Side-chain swaps in a minibinder designed against phosphoheptose isomerase

The target is phosphoheptose isomerase, with the sequence: MSKIIYVDIDETICYYDEPLEDFNYALAKPNHEAIELMNEMYDLGNTIIYWTARGTITGIDWYDLTKSQFKEWGVKYHDLRMGKPAYDLFICDKTKRMDELV

The starting design is a 74-residue minibinder: MSRRERERRKRERERLRVILRALIPKARRIIRRARARMRKGRSKELENLIRIARLAIEIAREGLREIRREAAAA

All structures and binding effects described here are model predictions, and experiments might show something different.

The first mutant has histidine in place of the binder's Glu45 and is predicted to improve binding. Glu45, in the second helix, lies against the target's Glu11, Tyr15 and Asn31, with a hydrogen bond to Asn31 and a backbone-to-backbone one to Glu11. His45 keeps only the packing against Glu11 and Tyr15. Fewer contacts do not explain a gain, but removing a negative charge beside Glu11 may help, and the ring may suit Tyr15. His45 is carried forward.

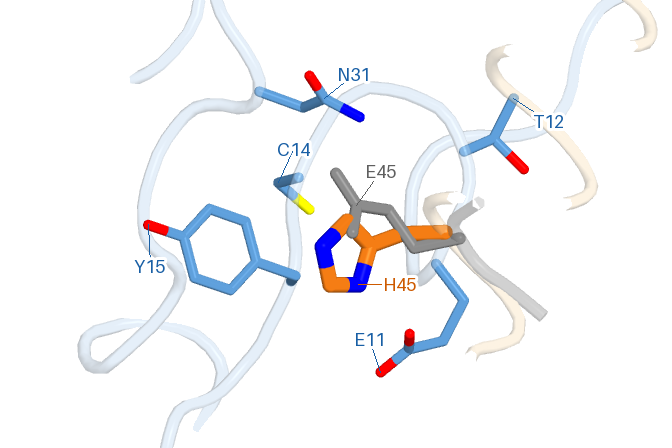
Histidine (orange) in place of the binder's Glu45 (gray), with the target's Glu11, Tyr15 and Asn31 among the residues in blue. Here and below, any dashes link polar atoms that lie close in one sampled model; a bond that most other predictions lack is treated as absent in the text.

Phenylalanine in place of Leu20, together with tyrosine in place of Asn48, is predicted to impair binding severely. In the best design so far, Leu20 in the first helix touches the target's Met1 and Leu44, while Asn48 in the second hydrogen-bonds to the target's Thr12 and the backbone of Glu11. The mutant cannot be placed reliably on the target. A bulky tyrosine probably cannot reproduce those hydrogen bonds, though either swap could be responsible, and both are dropped.

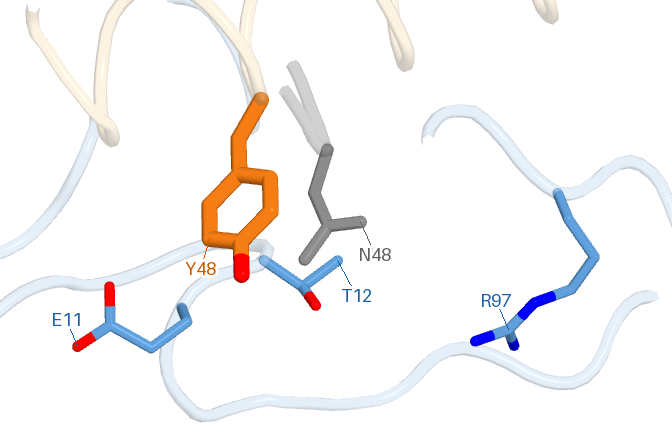
Tyrosine in place of the binder's Asn48, with the target's Glu11, Thr12 and Arg97.

With lysine in place of His45, the prediction is for greatly impaired binding. The histidine rests against the target's Glu11 and Tyr15, whereas the lysine mutant has no dependable bound structure. A positive charge near Glu11 is apparently not enough, and the site may prefer a compact ring to a long, flexible chain. His45 stays.

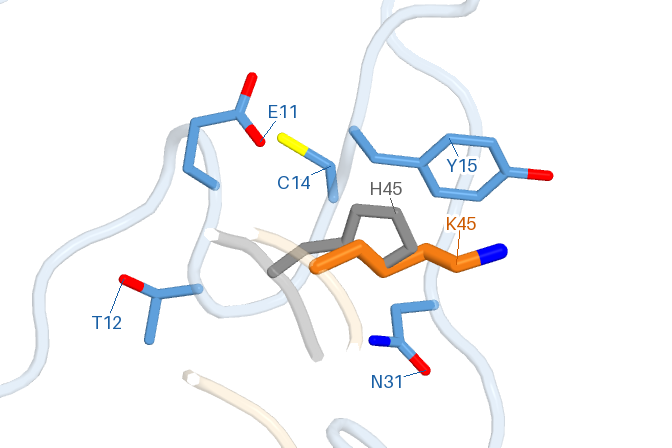
Lysine in place of the binder's His45, near the target's Glu11, Tyr15 and Asn31.

Glutamine in place of Arg54, in the second helix, is predicted to improve binding. The arginine forms a salt bridge with the target's Glu100, and the glutamine makes no lasting contact, so the contacts do not account for the gain. One possibility is that a neutral side chain eases repulsion within this arginine-rich binder. Gln54 joins His45 in the best design so far.

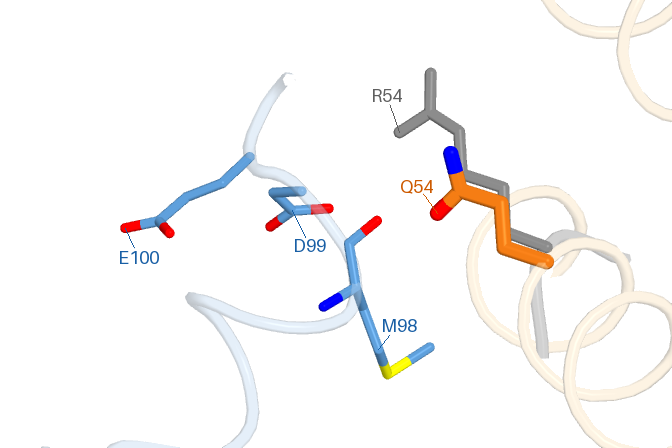
Glutamine in place of the binder's Arg54, with the target's Met98, Asp99 and Glu100.

A mutant with glutamine in place of Glu66 is predicted to leave binding essentially unchanged. In the best design so far this position, late in the second helix, has no persistent contact with the target, and glutamine adds none. Its charge seems to matter little, and the swap is not kept.

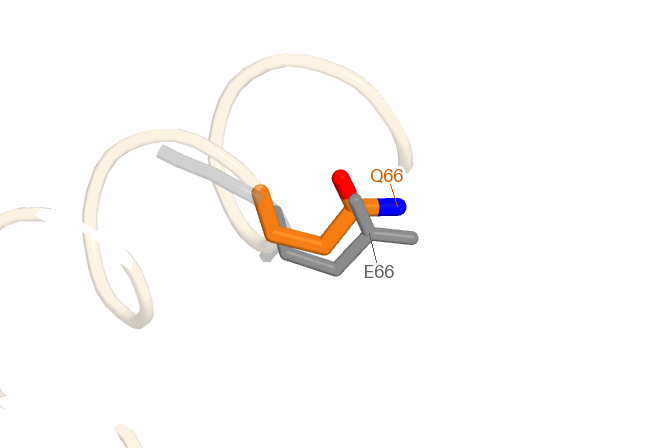
Glutamine in place of the binder's Glu66, with no target residue near enough to draw.

Valine in place of Ile50 makes no appreciable difference to predicted binding. Neither side chain engages the target from this second-helix position, which probably explains why shortening it by one carbon is tolerated. The design retains Ile50.

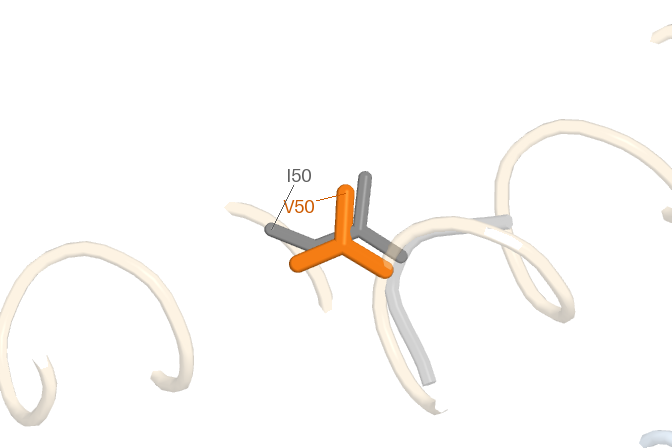
Valine in place of the binder's Ile50, with no target residue in drawing range.

Combining tyrosine in place of Asn48 with lysine in place of Gln54 is predicted to impair binding sharply. Asn48 hydrogen-bonds to the target's Glu11 backbone and Thr12, Gln54 has no regular partner, and the mutant yields no trustworthy complex. Tyr48 has now appeared in two large losses, which casts suspicion on it, but it is not tested alone, and restoring a positive charge at position 54 could also contribute. Neither swap is adopted.

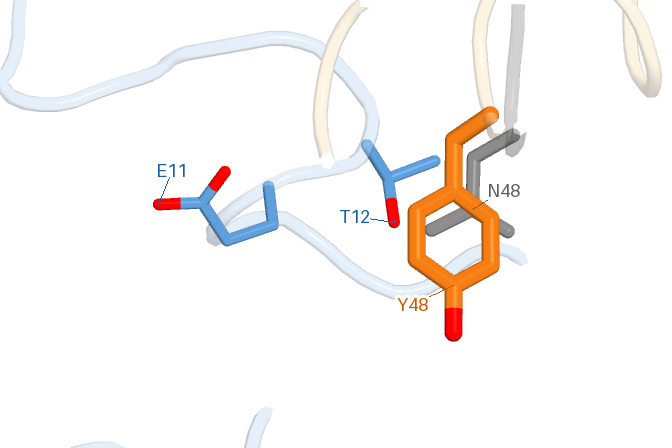
Tyrosine in place of the binder's Asn48, beside the target's Glu11 and Thr12.

Tyrosine in place of Leu49 is predicted to impair binding greatly. The leucine, in the second helix, sits against Glu33 and Ala34 on a target helix, and with tyrosine the binder's placement becomes uncertain. The larger, more polar ring probably does not fit where the helices meet, and Leu49 remains.

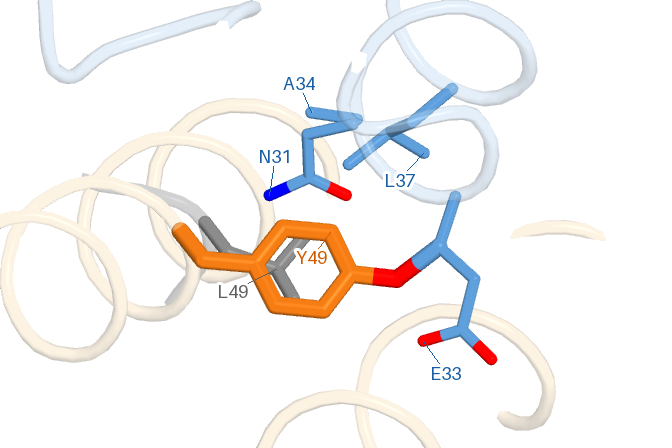
Tyrosine in place of the binder's Leu49, with the target's Asn31, Glu33, Ala34 and Leu37.

With valine in place of Ile19 and serine in place of Leu20, predicted binding stays about the same. Leu20 contacts the target's Met1 and Leu44, while Ser20 only grazes Leu44. Position 19 goes the other way, from brushing Leu44 to resting on it. The binder's Leu16 also picks up the target's Leu44, and its Leu23 reaches the target's Glu40. Neighbors along the first helix thus seem to compensate for the lost leucine. The pair is not carried forward.

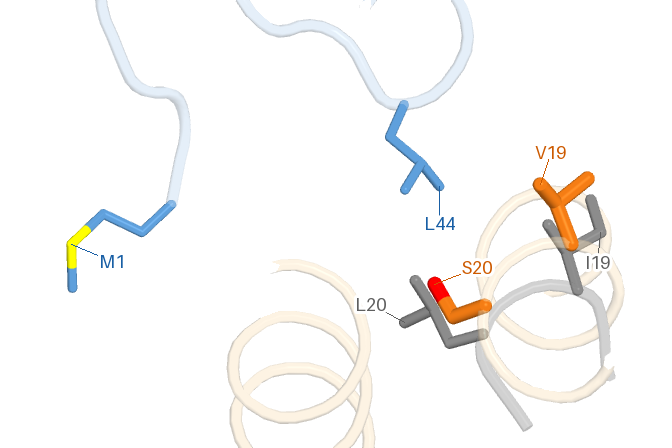
Serine in place of the binder's Leu20 and valine in place of its Ile19, with the target's Met1 and Leu44.

Tyrosines in place of both Ala56 and Ile59 are predicted to impair binding heavily. Both original residues, in the second helix, lie against the target's Met41, and Ile59 also meets its Lys3. No reliable binding arrangement emerges for the mutant. Two large rings may overcrowd this patch, although their separate effects are unknown, and both are discarded.

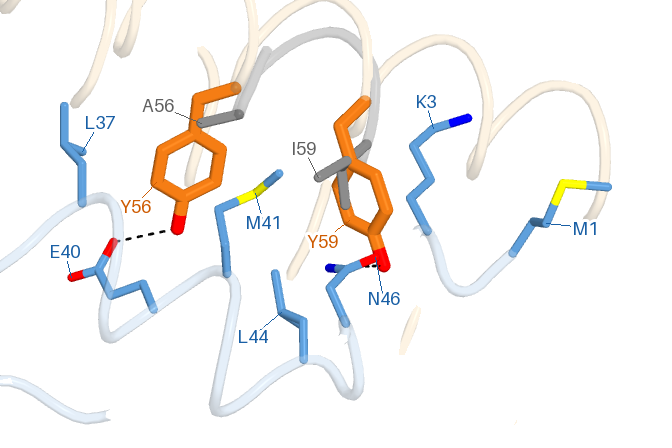
Tyrosines in place of the binder's Ala56 and Ile59, with target residues including Lys3, Leu37, Met41 and Leu44.

The mutant carrying methionine in place of His45 and methionine in place of Ile52 is predicted to impair binding by a wide margin. It alters both the ring that meets the target's Glu11 and Tyr15 and the branched side chain that fits against the target's Leu37 and Met38, and its own contacts cannot be assigned with confidence. Methionine is hydrophobic but may be too flexible to match either shape. The loss cannot be traced to one swap, and neither is kept.

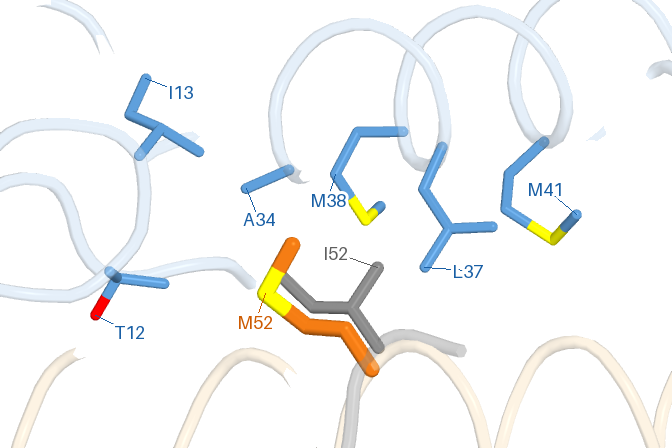
Methionine in place of the binder's Ile52, with target residues including Ala34, Leu37, Met38 and Met41.

Leucine in place of Ala53, paired with lysine in place of Glu58, is predicted to impair binding strongly. On the second helix, Ala53 lightly touches the target's Leu37, and Glu58 forms a salt bridge with the target's Arg97. The mutant finds no well-defined position. Lysine could be repelled by Arg97, leucine could be too large for its space, or both. The original residues stay.

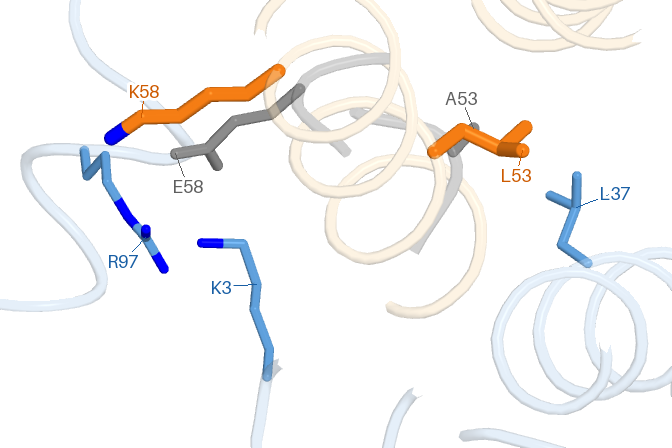
Lysine in place of the binder's Glu58 and leucine in place of its Ala53, overlaid on the earlier design's pose, with the target's Lys3, Leu37 and Arg97.

Histidine in place of Ile52 is predicted to impair binding severely. The isoleucine nestles against the target's Leu37 and Met38, and no credible complex is obtained with histidine. This single swap suggests that a flat, polar ring suits that hydrophobic surface poorly. Ile52 is retained.

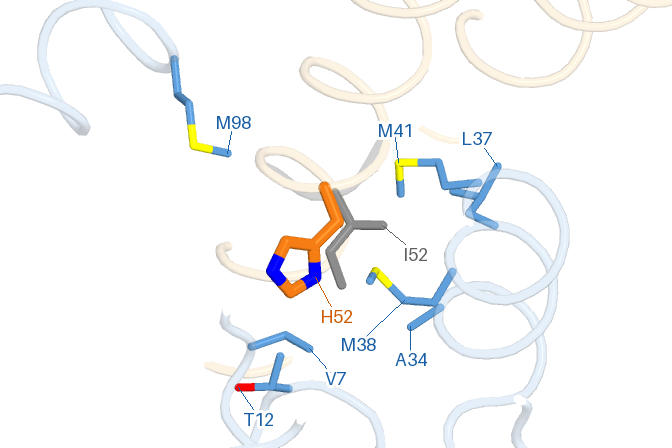
Histidine in place of the binder's Ile52, overlaid on the earlier design's pose, with target residues including Leu37, Met38 and Met41.

Together, leucine in place of Arg51 and glutamine in place of Glu66 are predicted to improve binding. Arg51, in the second helix, has no stable contact, whereas Leu51 settles against the target's Lys96 and Arg97. Position 66 remains out of contact, and Gln66 alone made no difference in the same design, so the gain most likely comes from Leu51. Leucine can cover the nonpolar stems of those basic residues without bringing a like charge near them. Both swaps enter the best design so far.

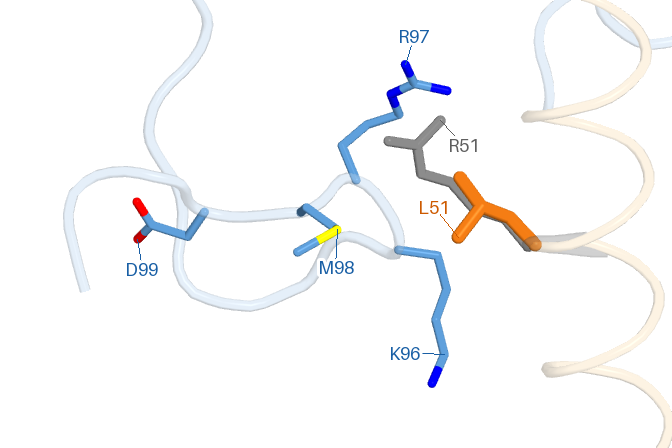
Leucine in place of the binder's Arg51, with the target's Lys96, Arg97, Met98 and Asp99.

Leucine in place of Ile30, along with tyrosine in place of Glu47, is predicted to impair binding greatly. In the first helix, Leu30 meets the target's Glu33 and Leu37 just as Ile30 does, and position 47 in the second has no consistent target contact before or after. The contacts leave this loss unexplained, and the pair is set aside.

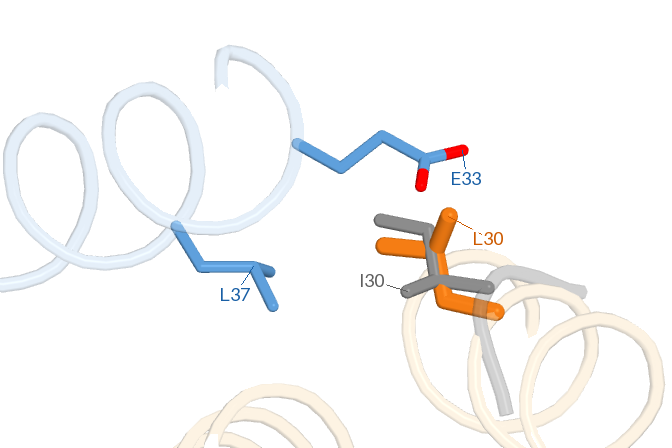
Leucine in place of the binder's Ile30, with the target's Glu33 and Leu37.

For lysine in place of Leu20, the prediction is sharply impaired binding. Lysine still lies against the target's Leu44. The binder even gains contacts, from Ile19 to the target's Leu44, from Leu23 to its Glu40, and through a backbone hydrogen bond from His45 to its Glu11, so the contacts offer no clear cause. Since serine was tolerated here alongside Val19, the cost may come from putting a charge on a nonpolar patch more than from losing leucine. Leu20 stays.

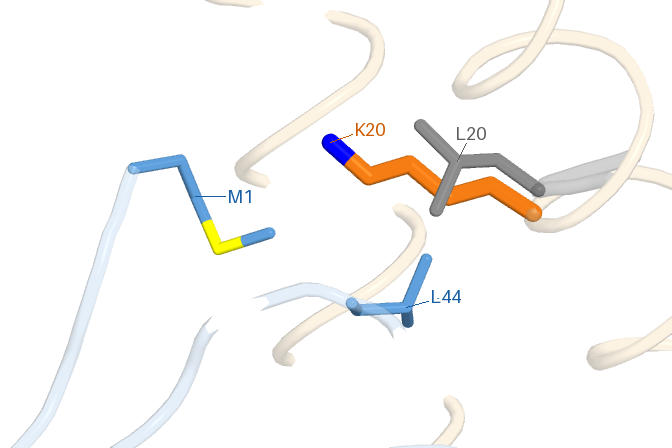
Lysine in place of the binder's Leu20, with the target's Met1 and Leu44.

The best design overall carries His45, Leu51, Gln54 and Gln66. Its interface is modelled with confidence, and the swaps together are predicted to improve binding greatly over the start. Its sequence is: MSRRERERRKRERERLRVILRALIPKARRIIRRARARMRKGRSKHLENLILIAQLAIEIAREGLRQIRREAAAA

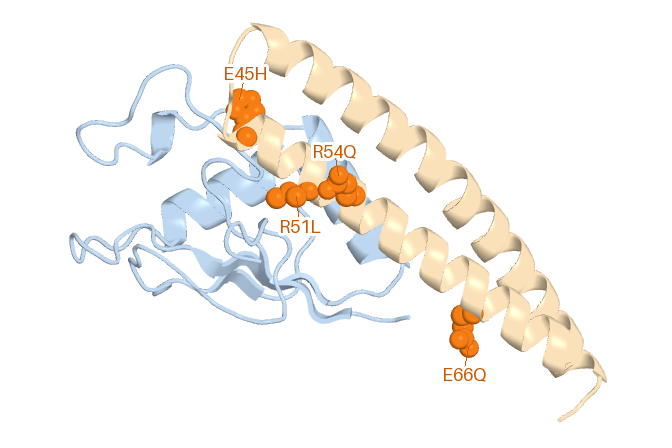
The whole final complex, with the target in pale blue, the binder in pale orange and the side chains that differ from the start as orange spheres.

Against this target, the predictions favor a binder whose second helix presents aliphatic side chains, Leu49, Ile52, Leu55 and Ile59, to the surface formed by the target's Ile5, Ala34, Leu37, Met38 and Met41. Beside this core, they favor histidine at position 45 against the target's Glu11 and Tyr15, the hydrogen bonds of Asn48 to the same loop, and leucine at position 51 against the target's Lys96 and Arg97. Neutral glutamine is preferred to arginine at position 54. The first helix adds nonpolar contacts through Leu16, Leu20 and Ile30. Salt bridges, not tested individually, surround the final interface: the binder's Lys26 pairs with the target's Glu36 and Glu40, Arg33 and Arg37 with the target's Glu33, Glu58 with the target's Lys96, and Glu62 with the target's Lys3.

The predictions most clearly disfavor lysine at binder position 20 or 45, tyrosine at 49 and histidine at 52. Evidence from paired swaps also argues, less directly, against added bulk at 48, 53, 56 or 59, charge reversal at 58, methionines at 45 and 52, and leucine at 30 combined with tyrosine at 47.